# Changing a nanobody against neocarzinostatin

Target, neocarzinostatin: MQISSRLTKAGMLGFAAVAALAISTAPASAAAAVTASPSSGLADGQSVTVTGTGFPAGASVAVSQCRENTTCTDTLATVTVGADGSFSAPYTVHKQFAATDWSTGTATSVNVDCAVDQCQLVAYLDATGPVGAKISFG

Starting nanobody: EVKLVESGGGLVQPGGSLRLSCAASGFTGILKYMGWYRQTPGKQRDLVADINDDGDTHYGDSVKGRFTISRDNTKNTVYLQMNSLKPEDTAVYYCAAAKGDGPLFNYWGQGTQVTVSS

Backbone model:
Amino acid sequence: MQISSRLTKAGMLGFAAVAALAISTAPASAAAAVTASPSSGLADGQSVTVTGTGFPAGASVAVSQCRENTTCTDTLATVTVGADGSFSAPYTVHKQFAATDWSTGTATSVNVDCAVDQCQLVAYLDATGPVGAKISFG
Amino acid sequence: EVKLVESGGGLVQPGGSLRLSCAASGFTGILKYMGWYRQTPGKQRDLVADINDDGDTHYGDSVKGRFTISRDNTKNTVYLQMNSLKPEDTAVYYCAAAKGDGPLFNYWGQGTQVTVSS
Repeated sequence: MQISSRLTKAGMLGFAAVAALAISTAPASAAAAVTASPSSGLADGQSVTVTGTGFPAGASVAVSQCRENTTCTDTLATVTVGADGSFSAPYTVHKQFAATDWSTGTATSVNVDCAVDQCQLVAYLDATGPVGAKISFG
Repeated sequence: EVKLVESGGGLVQPGGSLRLSCAASGFTGILKYMGWYRQTPGKQRDLVADINDDGDTHYGDSVKGRFTISRDNTKNTVYLQMNSLKPEDTAVYYCAAAKGDGPLFNYWGQGTQVTVSS
């Protein structure tokens, strides 16, 4: 079962008898990642393309602009992950924004200035946790 | 899988009130975060209010003082009491939830229309 398991692509039985019955089939190199295009020299109010890879197919992902990955704007985009584990969605970025900081367990309102703080576009899913792409403004 | 169902939307005159409800199913335990967002055509979803499992609340600036969010943890249900409604409150209102400590909501209802017009 362990070593003798045959991971095949042909419509074979695979892992039938397993205690697992359901399989750790994801490749180790399939870590979730997010990119923004463009990611630098951005203008306030610019639309960028957010692309994710390595996400669970069919999942609904929330995308937001954050200081780091904890203090995010009140405006969200949602996108469904494709069958290949990827998604692509537009997001309108802002050089400054109001955000909610939940890092202490309670909500605190802050104003984020991306000229002072490192901003990211963050995609979130319970299975992956927050996954961010750094962005900078011109 | 968490499923969210909103109710309570409708047509109301300026100055009127509505109460929205949202029930979550498909989750055993207490959802860490629940909230309300609203969306007008061509725009992204904006926060109206959110609430954590301890009852701490946060409101968008345009609704502060007029809207009140509350929840019933025994039912995983969140409510939005909307008073002193204005035409600019016209939108589709979405219930949202998050299970863990993530900064973003990833479970959404289908939305309920609120229209404020005479």

The site spans strands and loops of the target. The nanobody's framework lies along target residues D74 to T78, pairing backbone to backbone with D74 and L76. Of its three binding loops, CDR1 and CDR2 meet the target loop around W102, while CDR3 reaches target C72, Y124 and D126.

All structures and changes in binding described here are computed predictions, not experimental observations. Residues are numbered sequentially along each chain, not by an antibody scheme. Every change is in the binder, and each design is compared with the reference, the best design so far.

## H58R

What happens when arginine replaces histidine in CDR2?

Result: The design ranks higher and becomes the reference. Histidine hydrogen-bonds to target T100 and S109. Arginine gives up S109 but keeps T100, packs against target A107 and forms a salt bridge with target D74. Its length and positive charge probably suit this acidic spot.

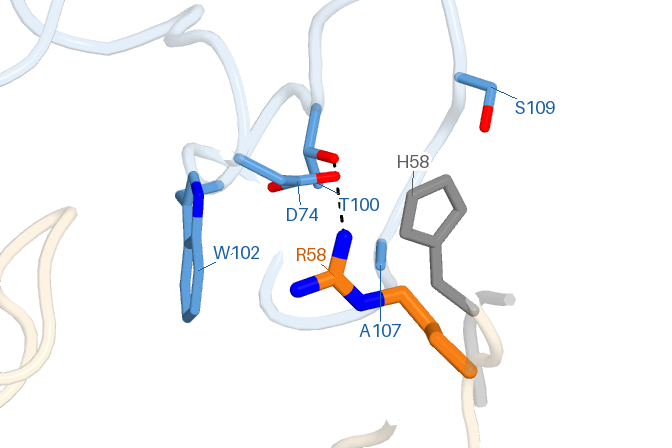
H58R, with the old side chain gray, the new one orange, and target D74, T100, W102, A107 and S109 blue. Throughout, dashed lines are the polar contacts of just the one model drawn; a bond that most other predictions lack is treated as absent in the text.

## N52Y

How does a tyrosine fare at this CDR2 position?

Result: It ranks far lower. The asparagine only grazes target G105, and with tyrosine the binder cannot be placed reliably. There may be too little room for a ring beside this target loop.

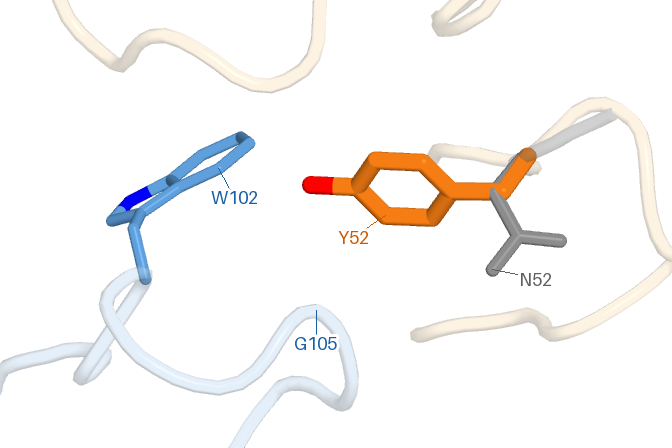
N52Y laid onto the earlier design's pose, with target W102 and G105.

## G102S

Does it matter if this CDR3 glycine gains a small side chain?

Result: The design ranks about level, so the reference stays. Glycine's backbone hydrogen bond to target Y124 gives way to serine packing on the same residue. Elsewhere, binder D56 gains contacts while Q44 and R45 lose some, perhaps an even trade.

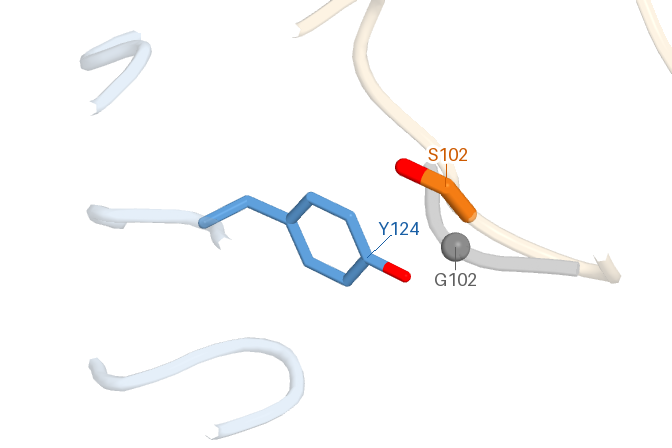
G102S beside target Y124.

## P103I

What follows from exchanging the CDR3 proline for isoleucine?

Result: This design ranks lower. Proline rests against target Y124 and P130, and its backbone hydrogen-bonds to target W102. The variant has no dependable pose, but proline's ring may be holding the loop in shape.

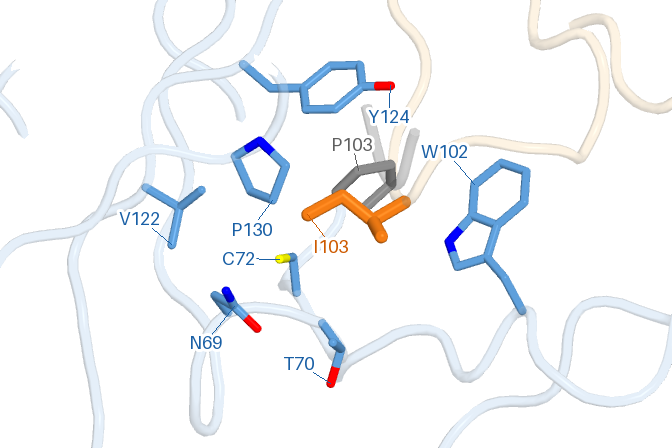
P103I among target N69, T70, C72, W102, V122, Y124 and P130.

## G102W

How does tryptophan compare with glycine at binder position 102?

Result: Tryptophan ranks lower. It trades the backbone hydrogen bond for packing on target Y124 and P130, while binder P103 loses those same partners and binder L104 loses target A62. The large ring appears to displace its neighbours.

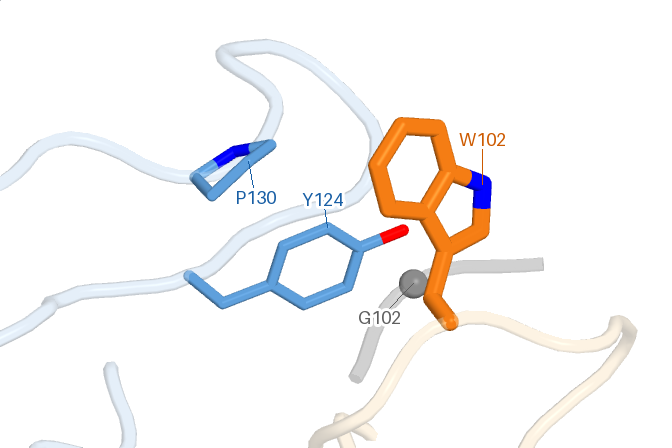
G102W with target Y124 and P130.

## Y107T

What if threonine replaces the tyrosine at the end of CDR3?

Result: The design ranks far lower. Tyrosine only brushes target D126 in the reference, and the variant's placement is uncertain, so the contacts do not explain a drop this large.

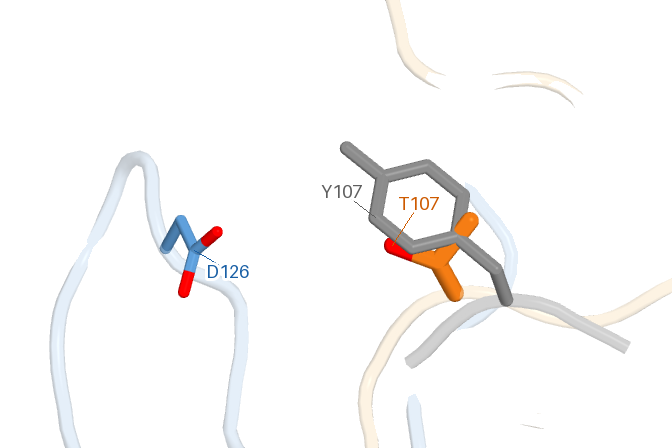
Y107T near target D126.

## N106Y

What does an aromatic ring do at CDR3 position 106?

Result: It ranks lower than asparagine. Tyrosine keeps the packing on target Y124 and adds a hydrogen bond to it. However, binder L104 loses target A62 and S64, and binder R45 loses its hydrogen bond to target T78. Accommodating the ring may cost more than the new bond returns.

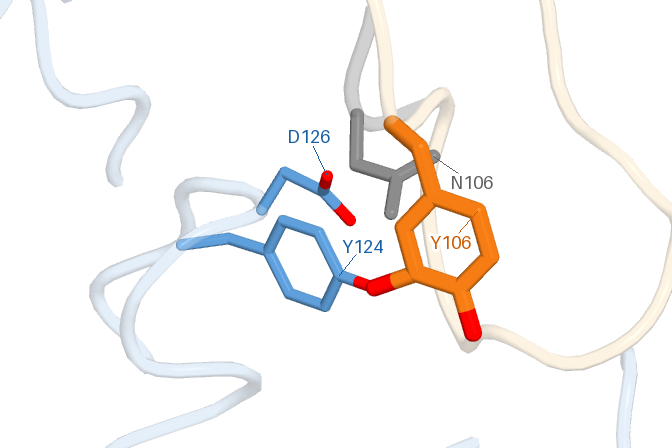
N106Y with target Y124 and D126, the old binder laid onto the new pose.

## F105L

How does leucine compare with phenylalanine in CDR3?

Result: Leucine ranks far lower. Phenylalanine lies against target W102, and no trustworthy pose emerges with leucine. Both are hydrophobic, which suggests that the ring's size or flat face matters.

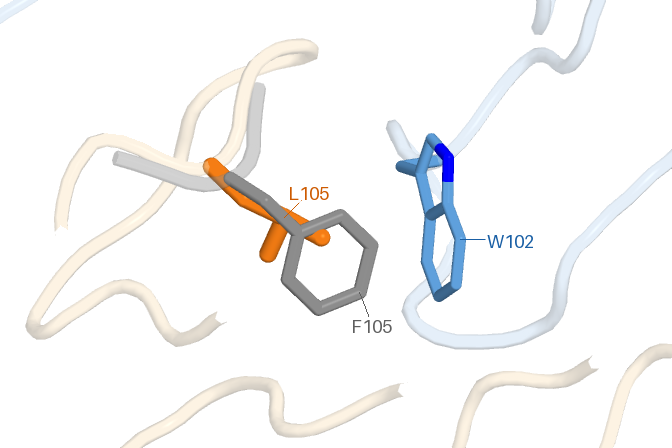
F105L beside target W102.

## P103G

What happens with glycine in place of the CDR3 proline?

Result: The design ranks far lower, and its pose is unresolved. Glycine has no side chain to offer target Y124 and P130, and it frees the backbone. Together with isoleucine, it points to a need for proline's shape and stiffness.

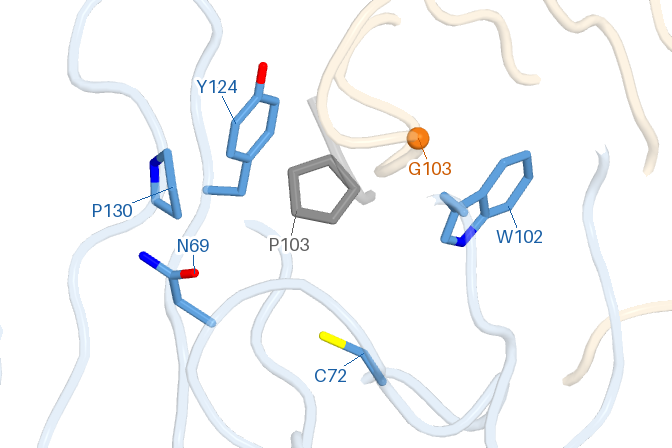
P103G among target N69, C72, W102, Y124 and P130.

## D101V

How does valine fare in place of this CDR3 aspartate?

Result: It ranks lower. Aspartate makes only glancing contact with target Y124. Valine packs against target D126, while binder P103 loses target P130. A nonpolar side chain is probably a poor partner for that carboxylate.

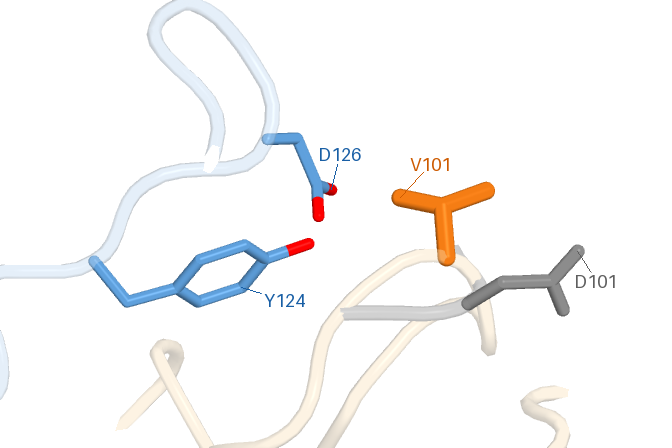
D101V with target Y124 and D126.

## Y33I

What if the CDR1 tyrosine becomes isoleucine?

Result: The change ranks lower. Both side chains contact target W102. In CDR3, binder L104 gains target V63 while binder P103 loses target P130. A branched side chain may fit the target's tryptophan less well than tyrosine does.

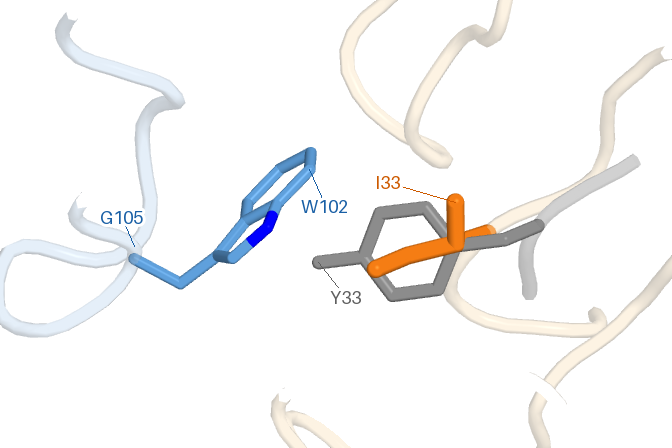
Y33I beside target W102 and G105.

## Y33W

And what if it becomes tryptophan?

Result: This also ranks lower. Contact with target W102 persists, but binder P103 loses target Y124 and P130, and binder L104 loses target A62. Both replacements disturb CDR3, suggesting that tyrosine's particular size helps seat the binder.

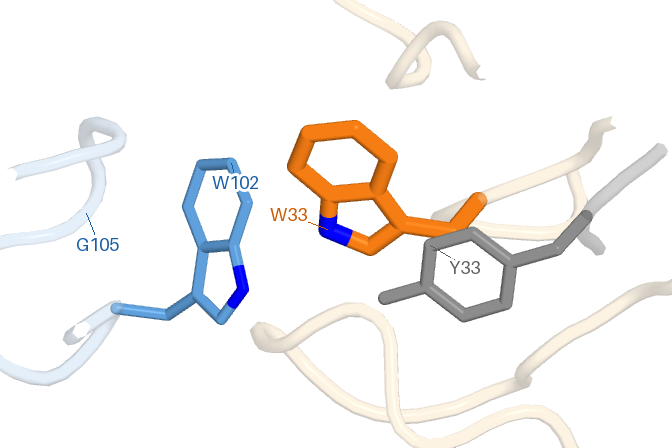
Y33W beside target W102 and G105.

## D101T

How does threonine fare at CDR3 position 101?

Result: The design ranks far higher and becomes the reference, carrying H58R + D101T. Where aspartate hardly engages, threonine hydrogen-bonds to target Y124 and D126. Binder R45 also gains packing on target L76. Valine has nearly the same shape and also removes the negative charge, so the hydroxyl is the likely difference.

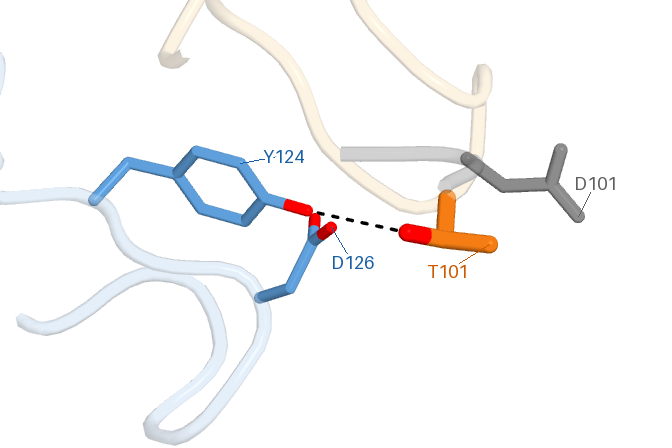
D101T with target Y124 and D126.

## R58K

Does it matter which positive residue occupies CDR2 position 58?

Result: Lysine ranks far lower than arginine. It keeps the salt bridge to target D74 and the contacts with T100, but loses A107. Among other shifts, binder K99 loses a salt bridge to target D126, and binder T101 its hydrogen bond to target Y124. Charge alone seems insufficient, and arginine's broad guanidinium group may help position the whole interface.

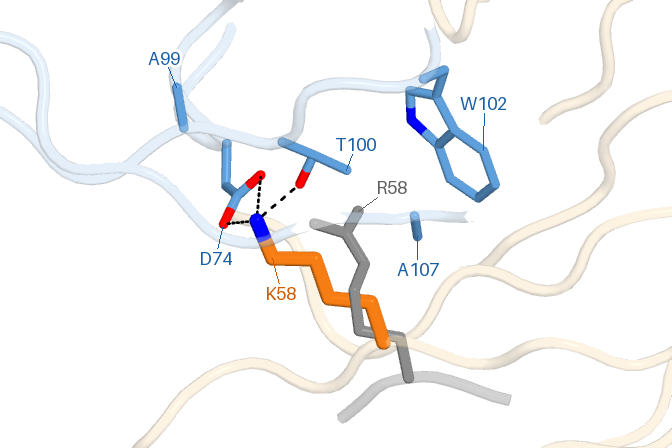
R58K among target D74, A99, T100, W102 and A107.

## A98K

What does lysine do in place of alanine near the start of CDR3?

Result: It ranks far higher, making H58R + D101T + A98K the reference. Alanine has no lasting contact with the target, whereas lysine reaches target W102. Lysine can lay its carbon chain along an aromatic ring and attract the ring's face with its charge, which may explain the gain. CDR3 also rearranges: L104 gains target V63, K99 loses its salt bridge to target D126, and T101 and G102 lose hydrogen bonds to target Y124.

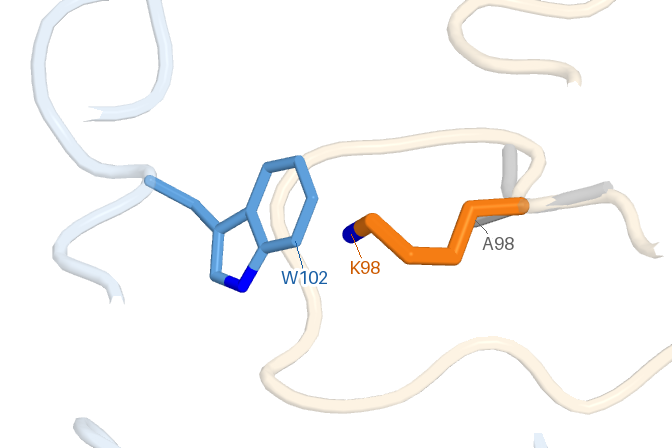
A98K beside target W102.

## T101D

What happens if binder position 101 now returns to aspartate?

Result: The two designs rank about the same, and threonine stays. In this reference threonine lies against target W102. Aspartate just skims target W102 and G105, and binder P103 loses target C72. Threonine's earlier advantage probably depended on hydrogen bonds that it no longer makes with K98 present.

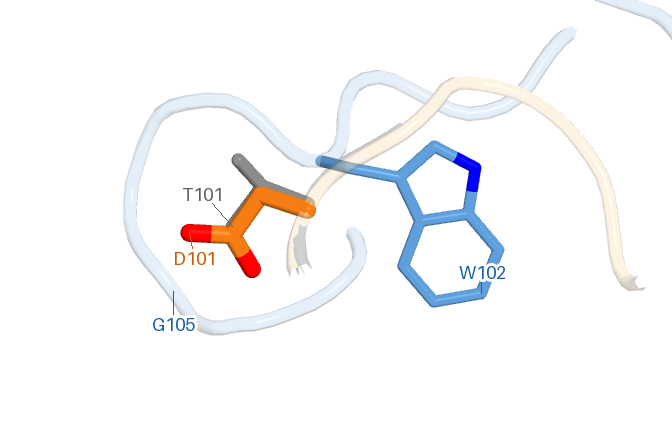
T101D near target W102 and G105.

## P103F

How does phenylalanine compare with the CDR3 proline?

Result: Phenylalanine ranks lower. It retains packing on target T70 and Y124 and the backbone hydrogen bond to target W102, but exchanges target C72 for P130. Binder R45 loses packing on target L76, and binder L104 on target V63. Again, proline's compact ring seems the better fit.

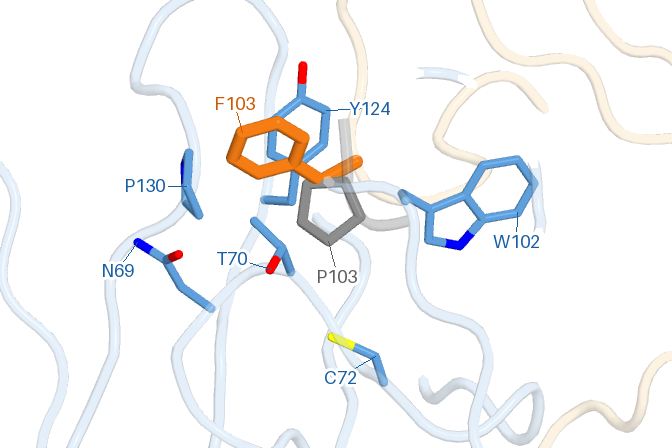
P103F among target N69, T70, C72, W102, Y124 and P130.

## H58R + A98K + D101T

The best design overall carries these three changes and ranks far higher than the start, with a confidently predicted interface.

Final nanobody: EVKLVESGGGLVQPGGSLRLSCAASGFTGILKYMGWYRQTPGKQRDLVADINDDGDTRYGDSVKGRFTISRDNTKNTVYLQMNSLKPEDTAVYYCAAKKGTGPLFNYWGQGTQVTVSS

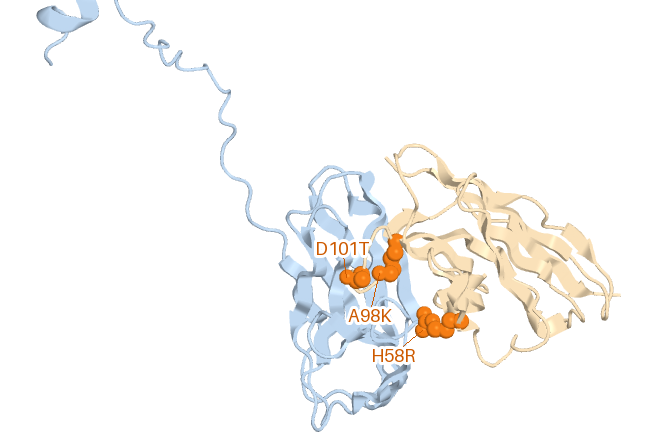
The whole final complex, with the target pale blue, the binder pale orange and the side chains that differ from the start as orange spheres.

## What this target wants from a binder

The predictions favor surrounding target W102 with binder Y33, F105 and a lysine at 98. They also favor arginine at binder position 58, bridging to target D74 and touching T100, W102 and A107. At binder position 101, threonine is preferred when it can hydrogen-bond to target Y124 and D126, but aspartate does about as well once K98 is present.

Binder P103 and L104 cover the patch around target C72 and Y124, and binder Y107 meets target D126. Framework residues Y37, Q44 to L47 and W108 hold the target's D74 to T78 stretch, although no design tests them or L104.

The predictions argue against replacing binder P103, swapping Y33 for isoleucine or tryptophan, removing the rings of F105 or Y107, or using lysine at 58. They also disfavor bulky aromatics at binder positions 52, 102 and 106. A new contact is worth weighing against those it displaces elsewhere.